The target was a putative P27-family phage terminase small subunit from Bacillales: MAHEYKPKNIRKKAAKDVFYTLANELEKVNKLNDKTYLIINNFALLEQIKLDLIDDIRARGVVELFKNGSQEMMRDNKSVDKVMNTIERQRRLLAELRLTPASEREIVGMVATVEESDEFEKY

The starting binder was a nanobody (VHH): QLQLVESGGGLVQAGGSLRLSCTASGSTFLMGWFRQGPGKEREFVASILVSLGVTYYVDSVKGRFTISRDNAKNTLYLQMNSLKSEDTAVYYCAARADRRPSGFTHWGKGTRVTVSS

The predicted pose of the binder on its target:
Amino acid sequence: MAHEYKPKNIRKKAAKDVFYTLANELEKVNKLNDKTYLIINNFALLEQIKLDLIDDIRARGVVELFKNGSQEMMRDNKSVDKVMNTIERQRRLLAELRLTPASEREIVGMVATVEESDEFEKY
Amino acid sequence: QLQLVESGGGLVQAGGSLRLSCTASGSTFLMGWFRQGPGKEREFVASILVSLGVTYYVDSVKGRFTISRDNAKNTLYLQMNSLKSEDTAVYYCAARADRRPSGFTHWGKGTRVTVSS
């Protein structure tokens, strides 16, 4: 009996597309199984959460403007830190999959990404 | 040590357009524009979370102003369309280099925009 791996608890199309692309790339190299299914489903769930956090940042900004005296007028929207944590967790999951370089580039091109900087990356 | 240099300010008639630029001397985590009109306090205009390109605008400029960034040039832009006399201000580029939640920590010297009727 063939097992069909489907996304679980993922509603956003962009996140489902990432799931299916990961599943397809793993299948090409005979690495799609119950273990890697859990990894790609978690990766896609994180993509969905990241998109929700980005939506919140679009709605409320990167800083809270309600403390808007000229002093300490800005504190970070907590979604900013959370989205960065989501990105880091996705990096770890992607590394666990050990995809070919071509497959990895395809996934990186599909997800919301962090622009690289030496100082930001290193610390 | 992060330095921000604005340019592109000038005199423009109401209904016109102007593009401001801000070049950063180093890495940025978030960037934005503020403005200070005559006799007014400095106010937020727009921001961008650099790594994701996520933007946010104050209501008074939504649909008229567009914030964007050229990563290769490390340059922030503010495209200002449909300018009104109330947009007259000194415009300041602002940034923060790191992820620590401290608001905007570095400021440019500003570039003057005058909108005449």

The site spanned two helical patches on the target, Ile54 to Arg60 and Val80 to Ile87, the nearby strand residues Val63, Met74 and Asp76, and loops around Val62 and Glu115. The nanobody's CDR1 touched Val62, Val80 and Met84, its CDR2 reached both helical patches and the Glu115 loop, and its CDR3 engaged the strands and the helix around Asp81. Numbering is sequential along each chain, and all mutations are in the binder. Both the complexes and the binding outcomes described here were computed, not measured.

## Round 1: positions 47 and 52

The mutations p.Ser47Val and p.Leu52His, beside and within CDR2, sent computed binding sharply down. Binder Ser47 had only grazed target Val62, while Leu52 had rested against target Ile54, Val83 and Thr113. The variant could not be placed reliably on the target. Polar histidine probably suited that largely hydrophobic patch poorly, although the valine may also have contributed. The starting design remained the baseline.

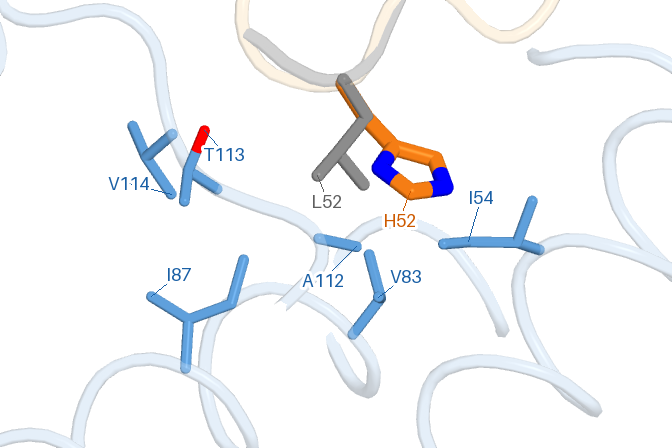
The p.Leu52His variant is laid onto the earlier pose, with the old side chain gray, the new one orange and target residues, including Ile54, Val83 and Thr113, blue. Only one of the repeated predictions is pictured each time, with dashes for its possible hydrogen bonds; a bond that most other predictions lack is treated as absent in the text.

## Round 2: positions 29 and 56

Combining p.Phe29Gly in CDR1 with p.Tyr56Lys at the end of CDR2 was predicted to impair binding severely. Binder Phe29 had covered target Val80 and Met84, and Tyr56 had lain along target Ala59, Arg60 and Gly61. No convincing binding mode remained. Losing both aromatic surfaces was a plausible cause, but their shares could not be separated.

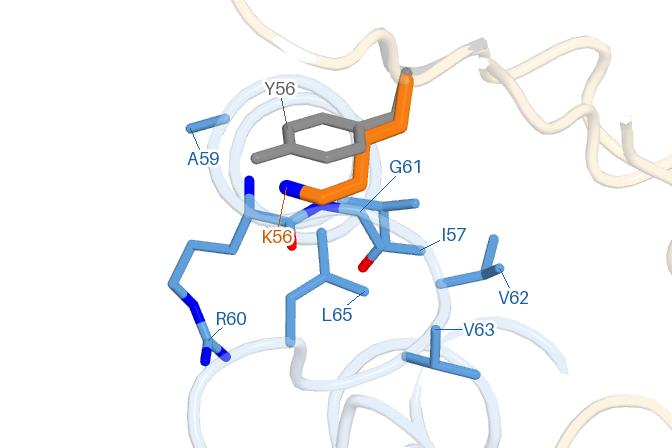
The p.Tyr56Lys variant is overlaid on the earlier pose near target Ala59, Arg60 and Gly61.

## Round 3: position 99

With p.Arg99Phe in CDR3, predicted affinity was far lower. The arginine had formed a salt bridge with target Asp81, hydrogen-bonded to that residue's backbone and to Asn85, and leaned on Met84. Phenylalanine could offer only the nonpolar part of this network, which may be why the model found no dependable pose.

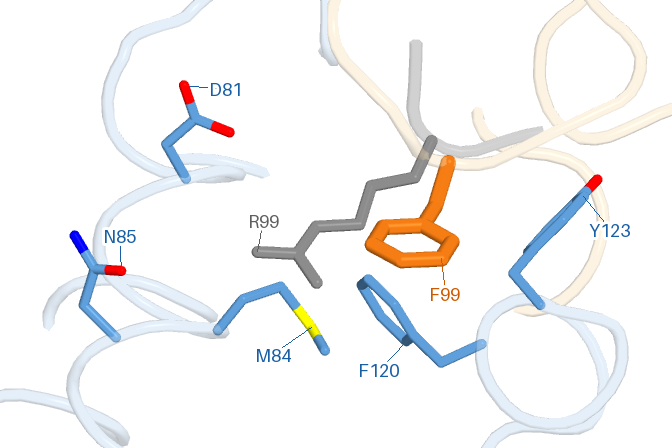
Binder p.Arg99Phe is shown with target Asp81, Met84 and Asn85.

## Round 4: position 101

The CDR3 mutation p.Pro101Gly outperformed the baseline in silico. Proline had pressed against target Asp76, whereas glycine hardly reached it. However, the binder shifted, and its Ser102 gained a hydrogen bond to the Asp76 backbone. Exchanging a rigid residue for a flexible one may have let the loop settle better along the strand. This variant became the baseline.

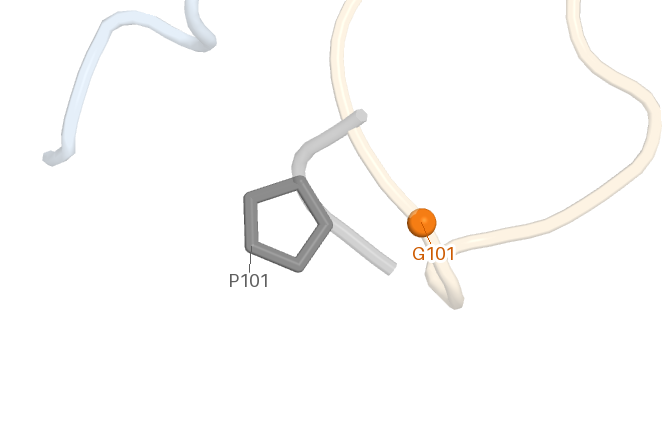
Binder p.Pro101Gly is shown with the old binder laid onto the new pose.

## Round 5: position 103

Further along CDR3, p.Gly103Arg was predicted to destabilize the complex greatly. The glycine's backbone had hydrogen-bonded to target Asp76, and the mutant had no trustworthy pose. A long, charged side chain may have been hard to accommodate where the loop ran so close to the target.

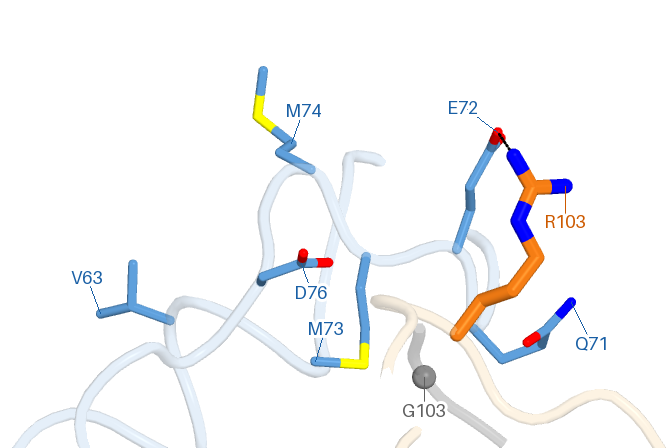
Binder p.Gly103Arg appears beside target Val63, Met74 and Asp76.

## Round 6: position 51

In CDR2, p.Ser51Thr left computed binding essentially unchanged. Serine had skimmed target Met84, Thr113 and Val114, and threonine, with its extra methyl group, made fuller contact with Met84 and Val114. That packing brought no evident benefit, so the baseline kept serine.

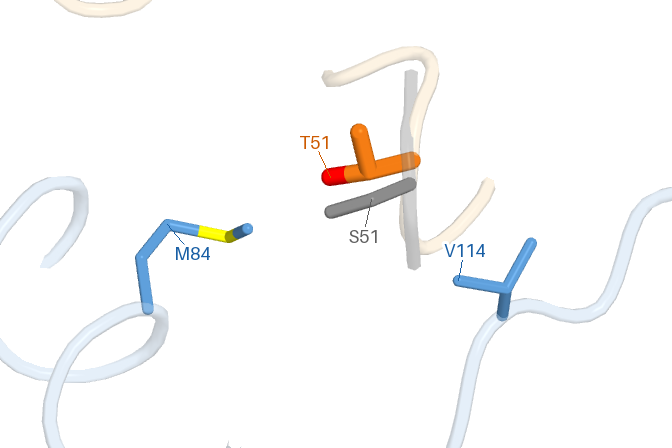
Binder p.Ser51Thr is drawn with target Met84 and Val114.

## Round 7: positions 54 and 98

The pair p.Val54Ile and p.Asp98Ser performed about as well as the baseline in silico. In CDR2, isoleucine kept valine's contacts with target Ile57 and Arg58 and also reached the target's own Ile54. In CDR3, neither residue at position 98 touched the target consistently. Both mutations appeared tolerated, but neither was carried forward.

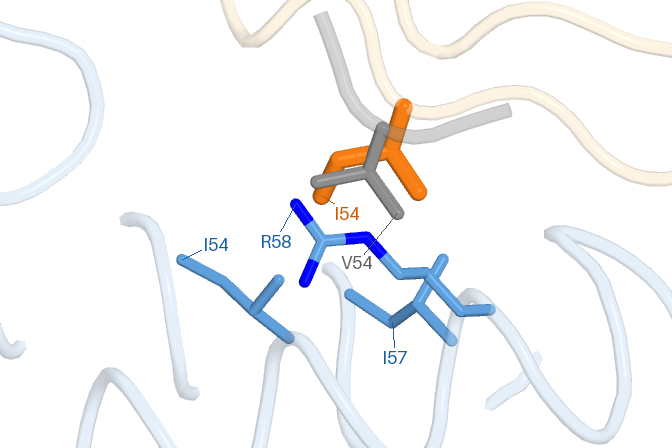
Binder p.Val54Ile is shown against target Ile54, Ile57 and Arg58.

## Round 8: position 96

Computed binding went down steeply with p.Arg96Gln, near the start of CDR3. The arginine had formed a salt bridge with target Asp76, and without it the binder's placement was uncertain. Glutamine can donate hydrogen bonds but is neutral, which suggested that the positive charge mattered here.

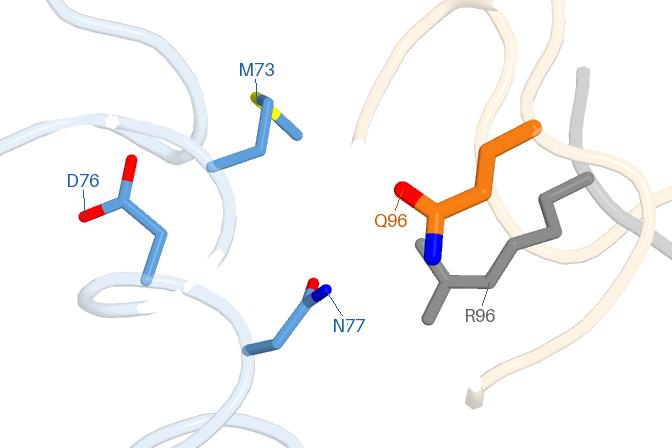
Binder p.Arg96Gln appears with target Met73, Asp76 and Asn77.

## Round 9: positions 51 and 102

Together, p.Ser51Pro in CDR2 and p.Ser102Lys in CDR3 gave much higher predicted affinity. Where serine had made only glancing contacts, Pro51 nestled against target Met84, Val114 and Tyr123 and formed a main-chain hydrogen bond with the Glu115 backbone. Lys102 gave up serine's hydrogen bond to target Asp76 and merely brushed it. Elsewhere, binder Thr28 gained a backbone hydrogen bond to target Tyr123, binder Phe29 met the same tyrosine, and framework Phe34 regained contact with target Met74.

Proline may have held CDR2 in a shape suited to the target's C-terminal region, something threonine's added bulk had apparently not done. Neither mutation was tested alone, however, so the gain belonged to the pair. Both joined Gly101 in the baseline.

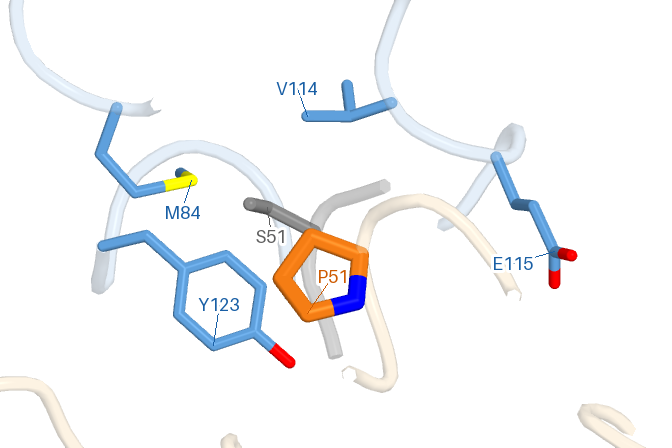
Binder p.Ser51Pro is shown among target Met84, Val114, Glu115 and Tyr123.

## Round 10: position 27

Predicted affinity held steady with p.Ser27His in CDR1. Serine had scarcely touched target Lys122, while histidine lay against both Lys122 and Tyr123, and binder Val54 picked up target Ile54. Extra contact at the probably mobile end of the target chain may have been worth little. The mutation was not kept.

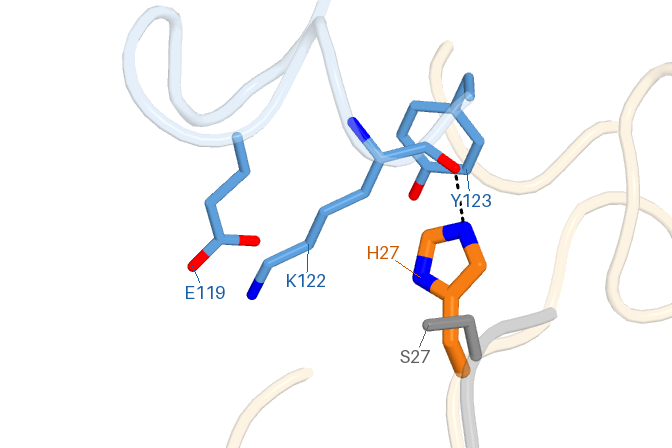
Binder p.Ser27His is drawn near target Glu119, Lys122 and Tyr123.

## Round 11: positions 56 and 99

The variant carrying p.Tyr56Phe and p.Arg99Asn underperformed the baseline in silico. Phe56 preserved the ring's contacts with target Ala59, Arg60 and Gly61. Asn99 still hydrogen-bonded to target Asp81 but lost the salt bridge and the contacts with Met84, Asn85 and Tyr123. Binder Pro51 also lost its bond to target Glu115, although binder Leu49 reached target Ile57. The contacts pointed to the shorter, neutral residue at 99 as the likelier cause, without isolating it.

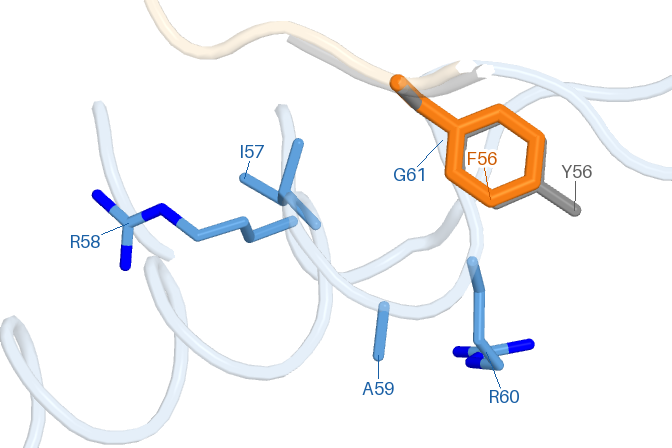
Binder p.Tyr56Phe appears alongside target residues Ile57 through Gly61.

## Round 12: position 54

The CDR2 mutation p.Val54Glu was predicted to impair binding markedly. Glutamate retained valine's contacts with target Ile57 and Arg58 and even formed a salt bridge with Arg58. Yet the binder moved: its Leu52 lost target Ile87 and Thr113, while its Phe44 and Leu49 gained target Leu65 and Val80, respectively. The ion pair apparently could not repay the disturbed packing and the cost of placing a charge by a hydrophobic patch.

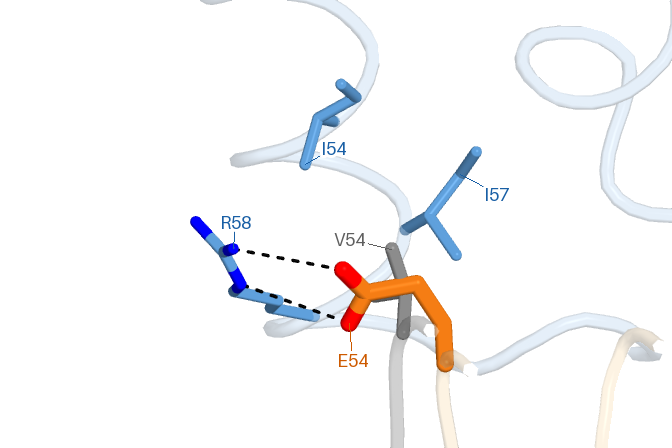
Binder p.Val54Glu is shown with target Ile54, Ile57 and Arg58.

## Round 13: positions 30 and 103

Introducing p.Leu30Ile and p.Gly103Asn made no appreciable difference to computed binding. In CDR1, isoleucine met target Val62 as leucine had. Asn103 kept the backbone hydrogen bond to target Asp76, and added packing against Met74 and a hydrogen bond to its backbone. Binder Leu49 gained target Val80, but binder Phe104 lost Met74, so gains and losses may have cancelled. The baseline stood.

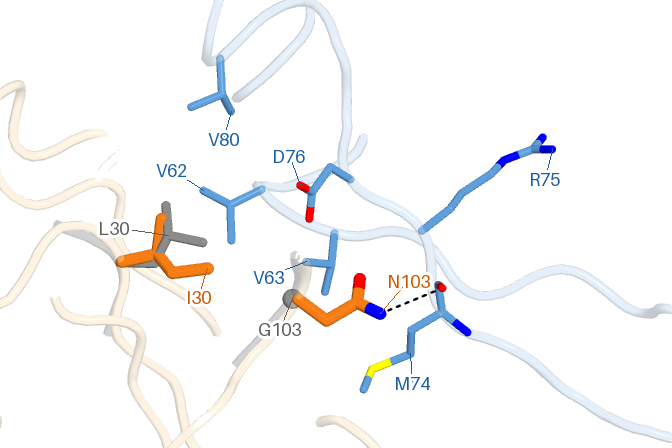
Binder p.Gly103Asn and p.Leu30Ile are drawn with target Val62, Met74 and Asp76.

## Round 14: positions 53 and 99

Predicted affinity was far lower with p.Gly53Lys and p.Arg99Tyr. In CDR2, lysine turned a faint contact with target Glu115 into a salt bridge, and Leu49 gained target Ile57. Tyr99, however, kept only the contact with target Met84, losing Asp81, Asn85 and Tyr123. A cost from replacing glycine could not be excluded, but the result agreed with the earlier replacements of Arg99.

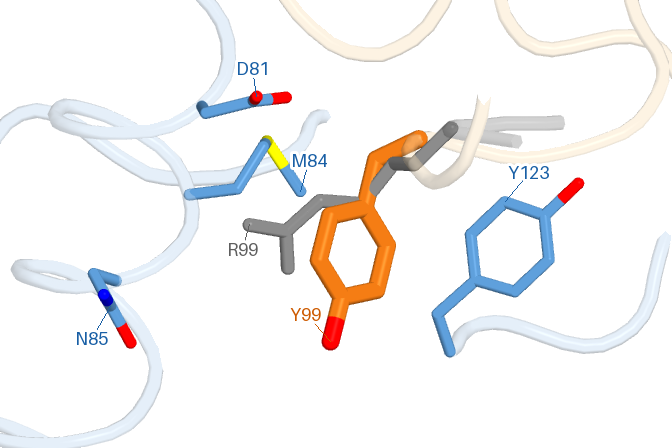
Binder p.Arg99Tyr appears among target Asp81, Met84, Asn85 and Tyr123.

## Round 15: position 103

On its own, p.Gly103Phe was predicted to destabilize the complex. The backbone hydrogen bond to target Asp76 survived, and the new ring covered target Val63 and Met74, but binder Phe34 and Phe104 both lost Met74. The ring seemed to compete for an occupied surface. With arginine also unfavorable and asparagine tolerated in a pair, this position appeared to have limited room.

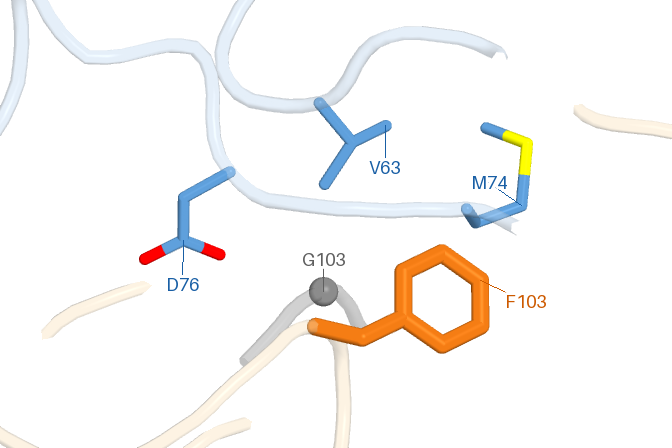
Binder p.Gly103Phe is shown beside target Val63, Met74 and Asp76.

## Round 16: position 29

After p.Phe29Ile in CDR1, computed binding went down. Phenylalanine had spanned target Val80, Met84 and Tyr123, whereas isoleucine only grazed Met84. The pose changed, with binder Thr28 losing its bond to target Tyr123 and binder Pro51 losing target Val114 and Glu115. New contacts from binder Leu52 and Val54 to target Ile54 did not compensate. The ring's reach and flat shape probably mattered beyond its hydrophobicity.

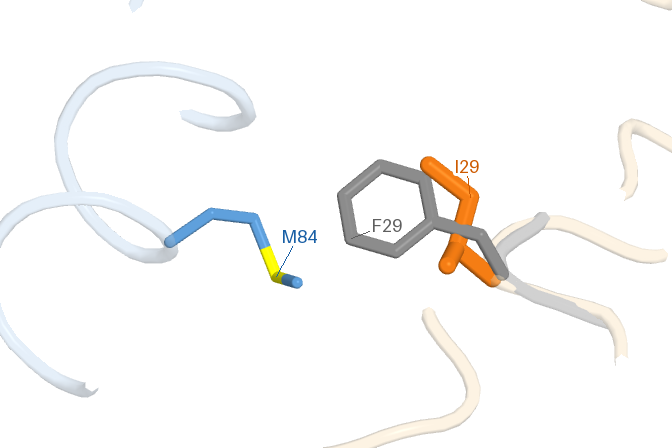
Binder p.Phe29Ile is shown near target Met84, with the old binder laid onto the new pose.

## Round 17: positions 56 and 104

The combination of p.Tyr56Trp and p.Phe104Asn underperformed by a wide margin in silico. Tryptophan left tyrosine's patch at target Ala59 to Gly61 for Ile57, Arg58, Val62 and Leu65, and hydrogen-bonded to the Arg58 backbone. In CDR3, Asn104 traded packing on target Val62, Val63 and Met74 for a hydrogen bond to Asn68. As the binder shifted, its Phe29 moved from target Met84 to Met73, its Leu30 moved from Val62 to Leu65 and Phe66, and its Phe34 lost Met74. Either the larger ring or the lost hydrophobic anchor could have driven this rearrangement.

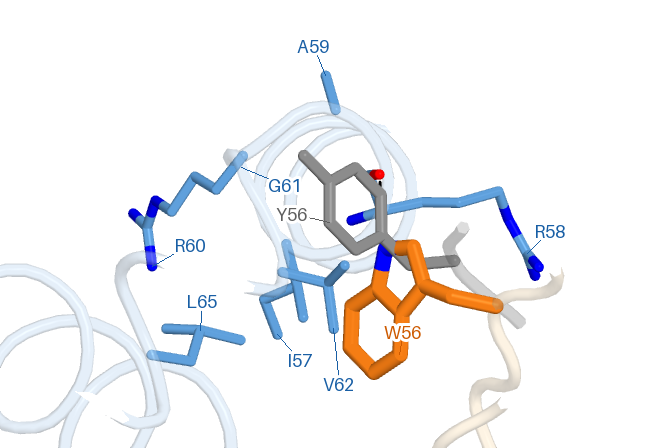
Binder p.Tyr56Trp is drawn with target Ile57 through Val62 and Leu65.

## The resulting design

The best design was the round 9 baseline, carrying p.Ser51Pro, p.Pro101Gly and p.Ser102Lys, with far higher predicted affinity than the start: QLQLVESGGGLVQAGGSLRLSCTASGSTFLMGWFRQGPGKEREFVASILVPLGVTYYVDSVKGRFTISRDNAKNTLYLQMNSLKSEDTAVYYCAARADRRGKGFTHWGKGTRVTVSS

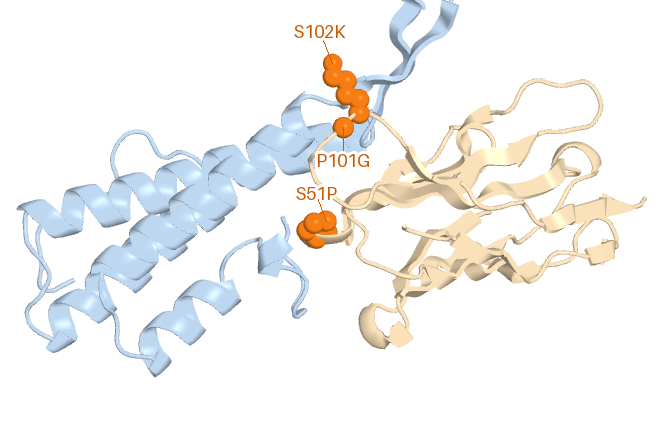
The whole complex is shown with the target pale blue, the binder pale orange and the side chains that differ from the start as orange spheres.

## What the target wants from a binder

The predictions favored arginines at binder positions 96 and 99, paired with target Asp76 and Asp81. Every variant that replaced either had lower computed binding. Around them, the preferred surface was hydrophobic and aromatic, with Phe29 across target Val80, Met84 and Tyr123, and valine or isoleucine at binder position 54. Paired mutations gave less direct support for Leu52 against target Val83 and Ile87, Tyr56 along target Ala59 to Gly61, and Phe104 over target Val62, Val63 and Met74.

Loop shape also appeared to count: the models favored glycine at binder position 101, proline at 51 together with lysine at 102, and a small residue at 103. They argued against bulky side chains at 103, glutamate at 54 and removal of the ring at 29. Added contacts alone were a poor guide, since even a new salt bridge accompanied lower predicted affinity when established interactions were lost.